The target was a DUF465 domain-containing protein from Bradyrhizobium: MDRATLLRHLAEAERHVADGERHIARQEELINELRRDGHDLETASEVLATMQQSQVLHLEHRDRILREIDELE

The starting binder was an antibody Fv, its heavy (HC) and light (LC) chains each numbered sequentially: VH: EVQLVQSGAEVKKPGESLKISCKGSGYNSATDYLAWVRQMPGKGLEWMGMILPVIYTTRYSPSFQGQVTISADKSITTAYLQWSSLKASDTAMYYCARQEQREMAIFDYWGQGTLVTVSS VL: DIVMTQTPLSSPVTLGQPASISCRSSQSFFYFYYQKSISWLQQRPGQPPRLLIYKFSNRFSGVPDRFSGSGAGTDFTLKISRVEAEDVGVYYCMQSSSQAATFGGGTKVEIK

Predicted starting complex, target first:
Amino acid sequence: MDRATLLRHLAEAERHVADGERHIARQEELINELRRDGHDLETASEVLATMQQSQVLHLEHRDRILREIDELE
Amino acid sequence: EVQLVQSGAEVKKPGESLKISCKGSGYNSATDYLAWVRQMPGKGLEWMGMILPVIYTTRYSPSFQGQVTISADKSITTAYLQWSSLKASDTAMYYCARQEQREMAIFDYWGQGTLVTVSS
Amino acid sequence: DIVMTQTPLSSPVTLGQPASISCRSSQSFFYFYYQKSISWLQQRPGQPPRLLIYKFSNRFSGVPDRFSGSGAGTDFTLKISRVEAEDVGVYYCMQSSSQAATFGGGTKVEIK
């Protein structure tokens, strides 16, 4: 895979990492609101855990692309 | 032997533009984010934002969004912090640091700092 | 936004005595966040900051074992078991992620 293609894939991977972090932050805010209002947290906490697992995958993918770029050099 | 070397101290007047630099050496430039950190006189540290130079991706603290520009040279070893119109309140020490992302997500290397003084 | 609150603001300490610095986060931290961590920095007078502790409790290379980090949830602590003259400076906790970082307000350690 050439360098230009890897850089495009890196940019896409970085967007997924940024989006994942934003989604997690929004879900954390929702959980704080539910806690303040005395509502059940179970469902919202399960959604957060799923988002966190997806975010690990986003970060692993970005880091693989970064390593590939380093290996071309 | 990772090094971050910053440009020298600056004395400026309000309304002037300024661009300061941070050059890295001793590591592969493709893998690391560079962050800018402000320290106002007698105050604590404030994260301003960061850049991944290889693709020019930037992130700004909400407090600094629209106040400064973070950029890089086509060479991914140099990052810049830039003001279009300085204010006296921009007087501070400015550090660059490597914001290592993977499992560390930390500031393991720091530049020596660039003192910016803005006064009439 | 995450707020990192440090206490105390100033910690005068007798040489050879322990020091303890607290940091409280406005948000709880979960263990599966490889990209989110708590770190501790030291800034000696007239110098740039340097890393002491990363990923909650790991000492960075070259940091003496008198420095230790601990904590979970929202509450984190840096301890210096026996303060030495070279430990004078300002200590910062820091939360960081792949996309941002936030510093605590700092704690000045000084010899009394």

All structures and effects on binding described here were computed predictions, not measurements.

The first mutant, HC Arg59→Gln, was expected to bind far more weakly than the starting design, which remained the template for further swaps. In CDR-H2, the arginine had only grazed target Ala18. The glutamine hydrogen-bonded to target Arg26, but with the binder in a different pose, suggesting that the arginine mattered more to the original arrangement than its slight contact implied.

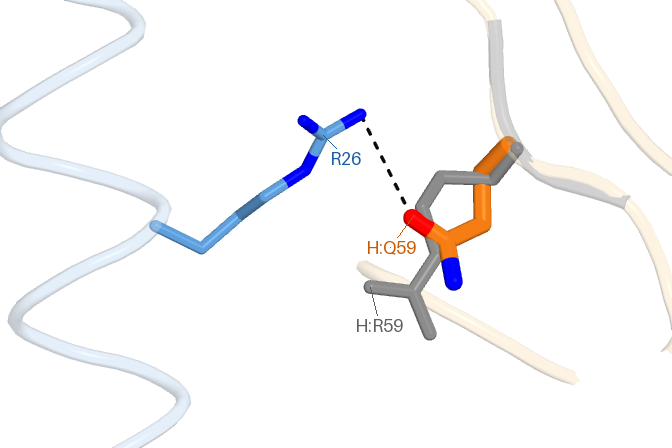
HC Arg59→Gln with target Arg26, the old binder overlaid on the new pose (old side chain gray, new orange, target residues blue). In every panel, a dashed line is a polar contact in that particular model; the text goes by what most predictions agree on, which may be fewer bonds.

The HC Arg59→Met mutant was predicted to be a far weaker binder than the template. Methionine kept a long, flexible side chain but lacked the charge, and the binder could no longer be placed reliably on the target. Length alone was apparently insufficient.

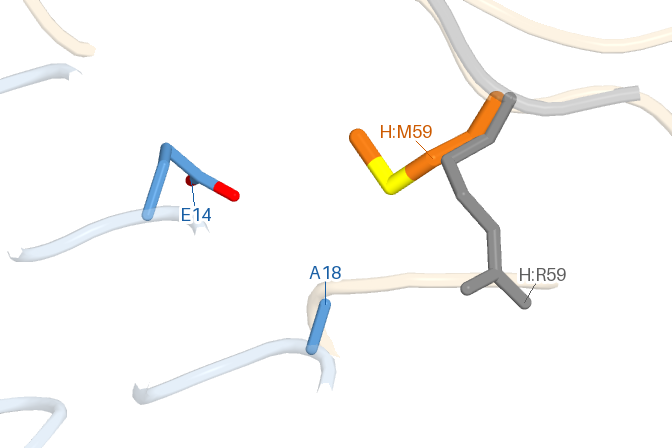
HC Arg59→Met overlaid on the earlier pose, with target Glu14 and Ala18.

The binder with HC Asn28→Lys was computed to outbind the template and took its place. The CDR-H1 asparagine had brushed target Asp70 and Glu73, whereas the lysine made no consistent contact. Elsewhere, LC Gln35 gained packing and a hydrogen bond to the backbone at target Gln52, and HC Arg102 no longer sat near the like-charged target Arg67. A positive charge may have suited this acidic end of the target.

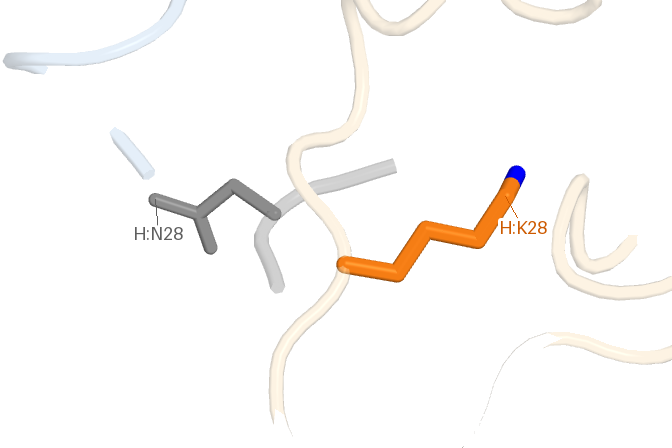
HC Asn28→Lys, the old binder overlaid on the new pose, with no target residue near enough to draw.

In the LC Gln99→Asn mutant, the modelled interaction was weakened. The CDR-L3 glutamine had hydrogen-bonded to target Glu14 and lain against Val17, Ala18 and Glu21. Asparagine confined its packing and hydrogen bonds to target Glu21, which also gained a bond from LC Ser98, while LC Gln35 lost its hold on target Gln52. The shorter amide probably covered too little of the helix.

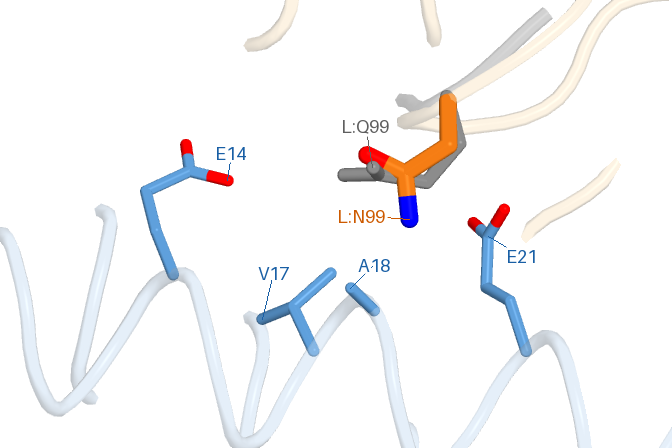
LC Gln99→Asn with target Glu14, Val17, Ala18 and Glu21.

LC Lys36→Tyr yielded a binder predicted to grip about as firmly as the template, which was retained. A salt bridge from CDR-L1 to target Glu28 gave way to glancing contacts with Ile24 and Glu28, and LC Gln35 lost its bond to the backbone of target Gln52. Neither polar contact appeared essential.

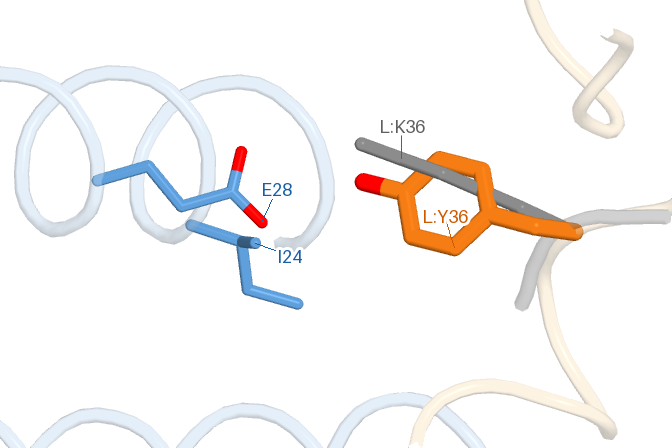
LC Lys36→Tyr with target Ile24 and Glu28.

The HC Arg59→Phe mutant was expected to bind far more weakly than the template. Arginine had lightly touched target Glu14 and Ala18, and the ring only skimmed Glu14. LC Ser98 gained hydrogen bonds to target Glu21, but LC Gln99 stopped packing there and HC Tyr33 lost its bond to target Arg62. With polar, aliphatic and aromatic replacements all costly, the likeliest common cause was the loss of a positive charge near target Glu14.

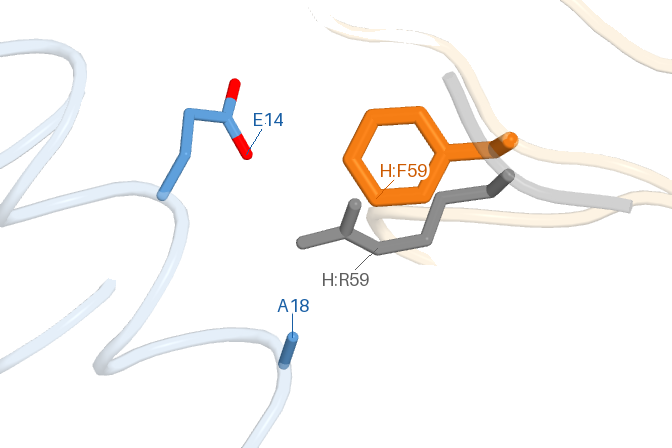
HC Arg59→Phe with target Glu14 and Ala18.

The HC Val54→Leu mutant was modelled as a weaker binder than the template. This CDR-H2 residue still rested against target Leu7 and now reached Ile69, but HC Leu52 lost its packing against target Leu10. The extra bulk may have won one contact by disturbing a neighbor's fit.

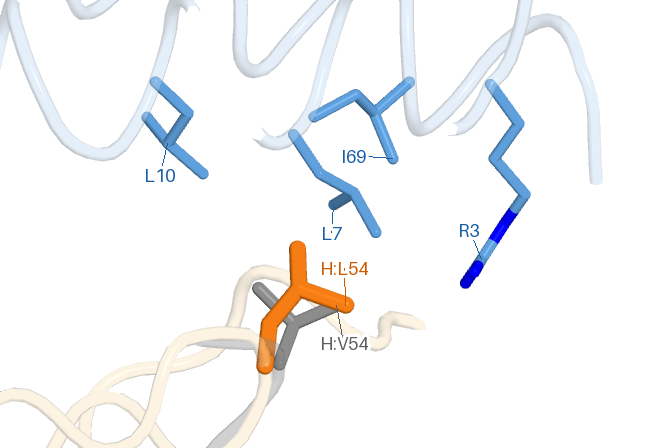
HC Val54→Leu with target Arg3, Leu7, Leu10 and Ile69.

The binder with HC Gln101→Ala was predicted to underperform the template. The CDR-H3 glutamine had made marginal contact with target Arg62 and Asp63, and alanine kept only that with Arg62. HC Tyr33 and HC Leu52 also lost packing against target Glu14 and Leu10, respectively, and the LC Lys36 salt bridge disappeared. The glutamine perhaps helped seat the surrounding loops.

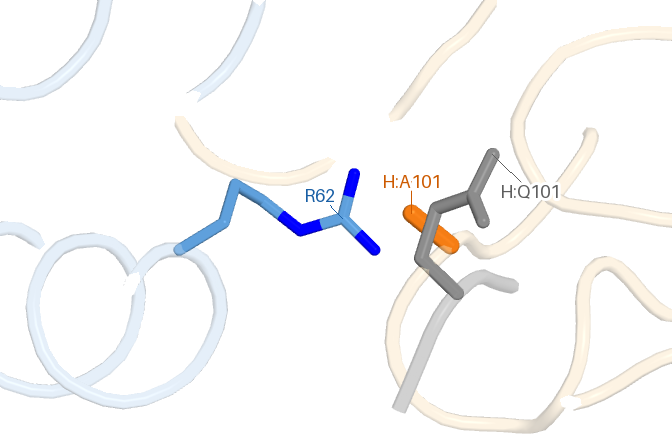
HC Gln101→Ala with target Arg62.

In the HC Tyr33→Ala mutant, the computed interaction was greatly weakened. The CDR-H1 tyrosine had leaned on target Glu14 and hydrogen-bonded to both Glu14 and Arg62, whereas alanine held no lasting contact. HC Thr31, Leu52 and Ile55 also lost packing against target Asp70, Leu10 and Leu7, respectively. The rigid ring and its hydroxyl seemed to anchor this part of the interface.

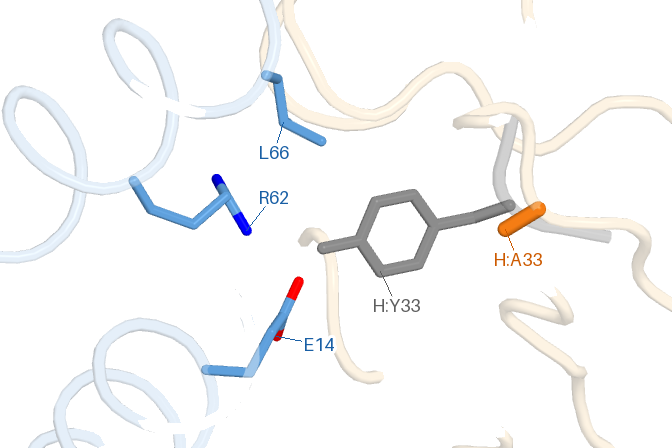
HC Tyr33→Ala with target Glu14, Arg62 and Leu66.

HC Val54→Tyr yielded a binder predicted to grip far less firmly than the template. Valine had nestled against target Leu7, but with tyrosine no dependable pose emerged, so its contacts could not be read. Together with the leucine mutant, this suggested a site with little spare room.

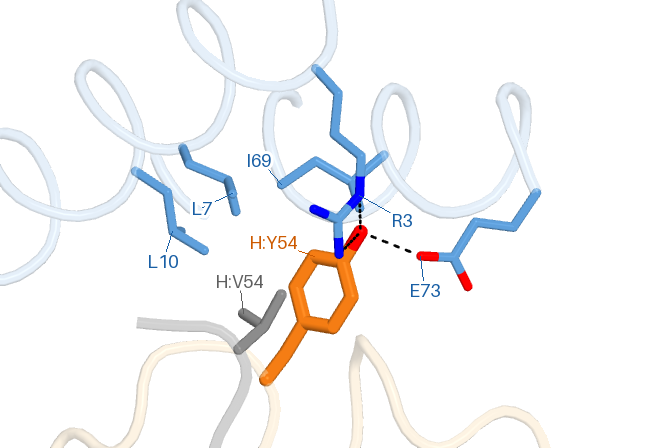
HC Val54→Tyr with target Arg3, Leu7, Leu10, Ile69 and Glu73.

The LC Tyr33→Arg mutant was expected to bind about as tightly as the template and was not carried forward. The CDR-L1 tyrosine had lain against target Gln52 and Val56, while arginine found no stable partner. Unlike HC Tyr33, this ring appeared replaceable.

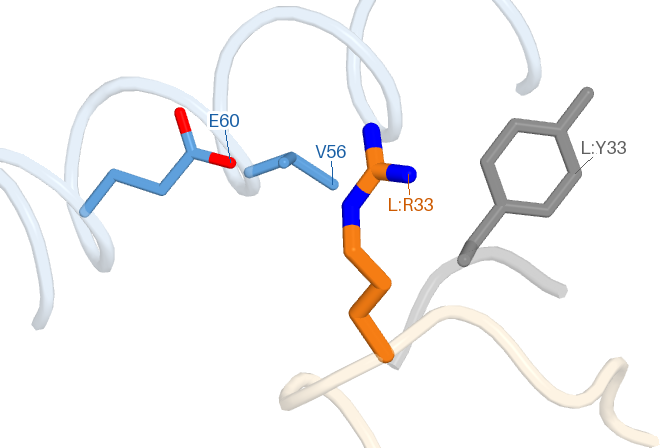
LC Tyr33→Arg with target Val56 and Glu60, the old binder overlaid on the new pose.

The LC Ser98→Ile mutant was computed to be a weaker binder than the template. The CDR-L3 serine had just reached target Val17, Glu21, Leu59 and Arg62, and isoleucine packed against Val17 and Leu59. HC Leu52 gained packing against target Glu14 and LC Gln27 a hydrogen bond to target Glu28, but LC Gln35 let go of target Gln52. Despite the new contacts, a bulky nonpolar group may have fitted poorly in these partly charged surroundings.

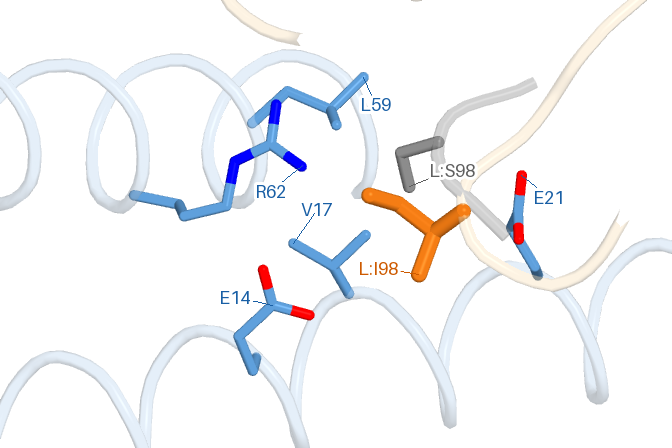
LC Ser98→Ile with target Glu14, Val17, Glu21, Leu59 and Arg62.

The binder with HC Ser29→Met was predicted to outbind the template and replaced it, keeping HC Lys28. Neither serine nor methionine at this CDR-H1 position touched the target consistently, so the contacts did not explain the gain.

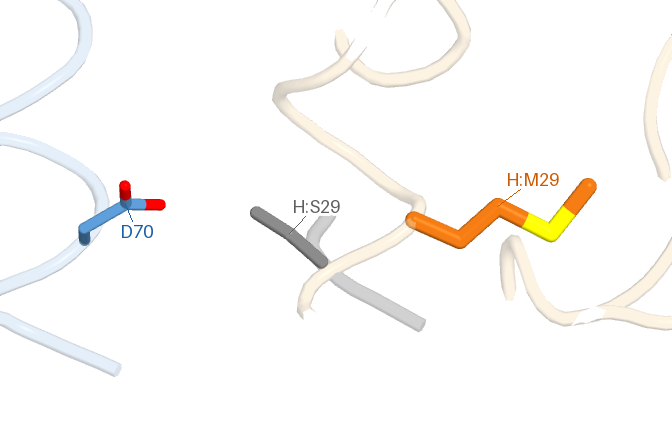
HC Ser29→Met with target Asp70.

In the HC Thr57→Asn mutant, the modelled interaction was roughly preserved, and the template stood. The CDR-H2 threonine had only grazed target Glu14. Asparagine hydrogen-bonded to it, but HC Arg59 lost the salt bridge it made to that carboxylate in the template, so gain and loss plausibly cancelled.

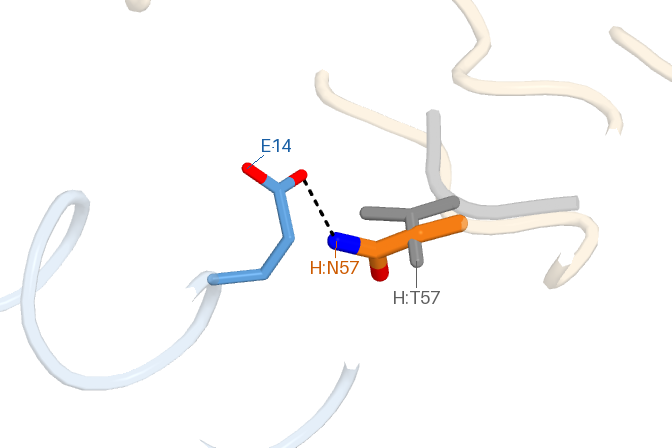
HC Thr57→Asn with target Glu14.

HC Val54→Thr yielded a binder expected to grip far less firmly than the template. Its packing shifted from target Leu7 to Leu10, while HC Leu52 and Ile55 lost theirs against target Leu10 and Leu7, respectively. HC Thr31 lost a hydrogen bond to target Asp70, and HC Lys74 approached the like-charged target Arg3. Because threonine is close to valine in shape, the cost probably came from putting a hydroxyl in a hydrophobic patch.

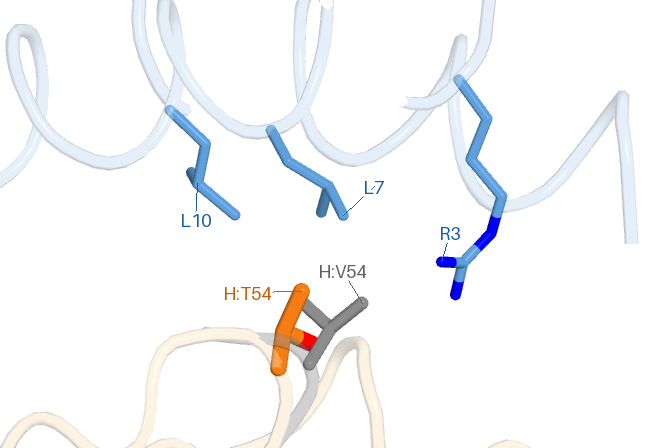
HC Val54→Thr with target Arg3, Leu7 and Leu10.

The best design combined HC Asn28→Lys and HC Ser29→Met and was predicted to bind far better than the starting design, with a confidently modelled interface: VH: EVQLVQSGAEVKKPGESLKISCKGSGYKMATDYLAWVRQMPGKGLEWMGMILPVIYTTRYSPSFQGQVTISADKSITTAYLQWSSLKASDTAMYYCARQEQREMAIFDYWGQGTLVTVSS VL: DIVMTQTPLSSPVTLGQPASISCRSSQSFFYFYYQKSISWLQQRPGQPPRLLIYKFSNRFSGVPDRFSGSGAGTDFTLKISRVEAEDVGVYYCMQSSSQAATFGGGTKVEIK

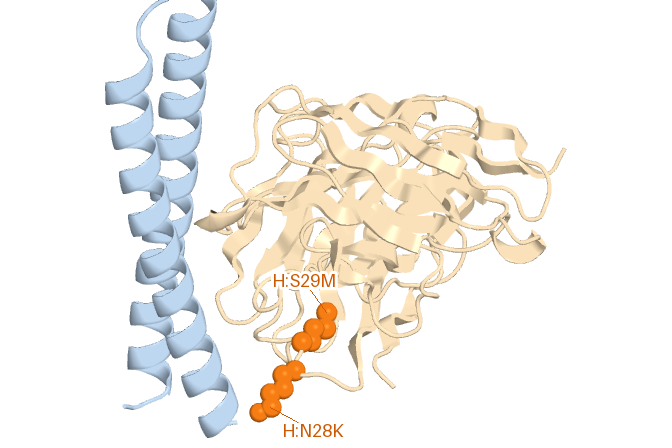
The final complex, with the target pale blue, the binder pale orange and side chains differing from the start as orange spheres.

Overall, the predictions favored a heavy chain that paired polar anchors with a close hydrophobic fit. HC Tyr33 bridged target Glu14 and Arg62, HC Arg59 supplied a positive charge to target Glu14, and HC Gln101 offered an amide to target Arg62. HC Leu52, Val54 and Ile55 covered the patch around target Leu7 and Leu10, where HC position 54 called for a small, nonpolar side chain. In CDR-H1, methionine was preferred at position 29, for unclear reasons, and lysine at position 28, which in the final model packed against target Asp70 and hydrogen-bonded to its backbone.

On the light chain, the predictions favored a small polar residue at LC position 98 and the reach of glutamine at LC position 99, both beside target Glu21. LC Tyr33, LC Lys36 and HC Thr57 each tolerated the one swap tried. The changes to avoid were removing the charge of HC Arg59, enlarging HC Val54 or making it polar, shortening HC Tyr33, HC Gln101 or LC Gln99, and adding hydrophobic bulk at LC Ser98. A new contact at the swapped residue brought no predicted benefit when established ones were lost with it.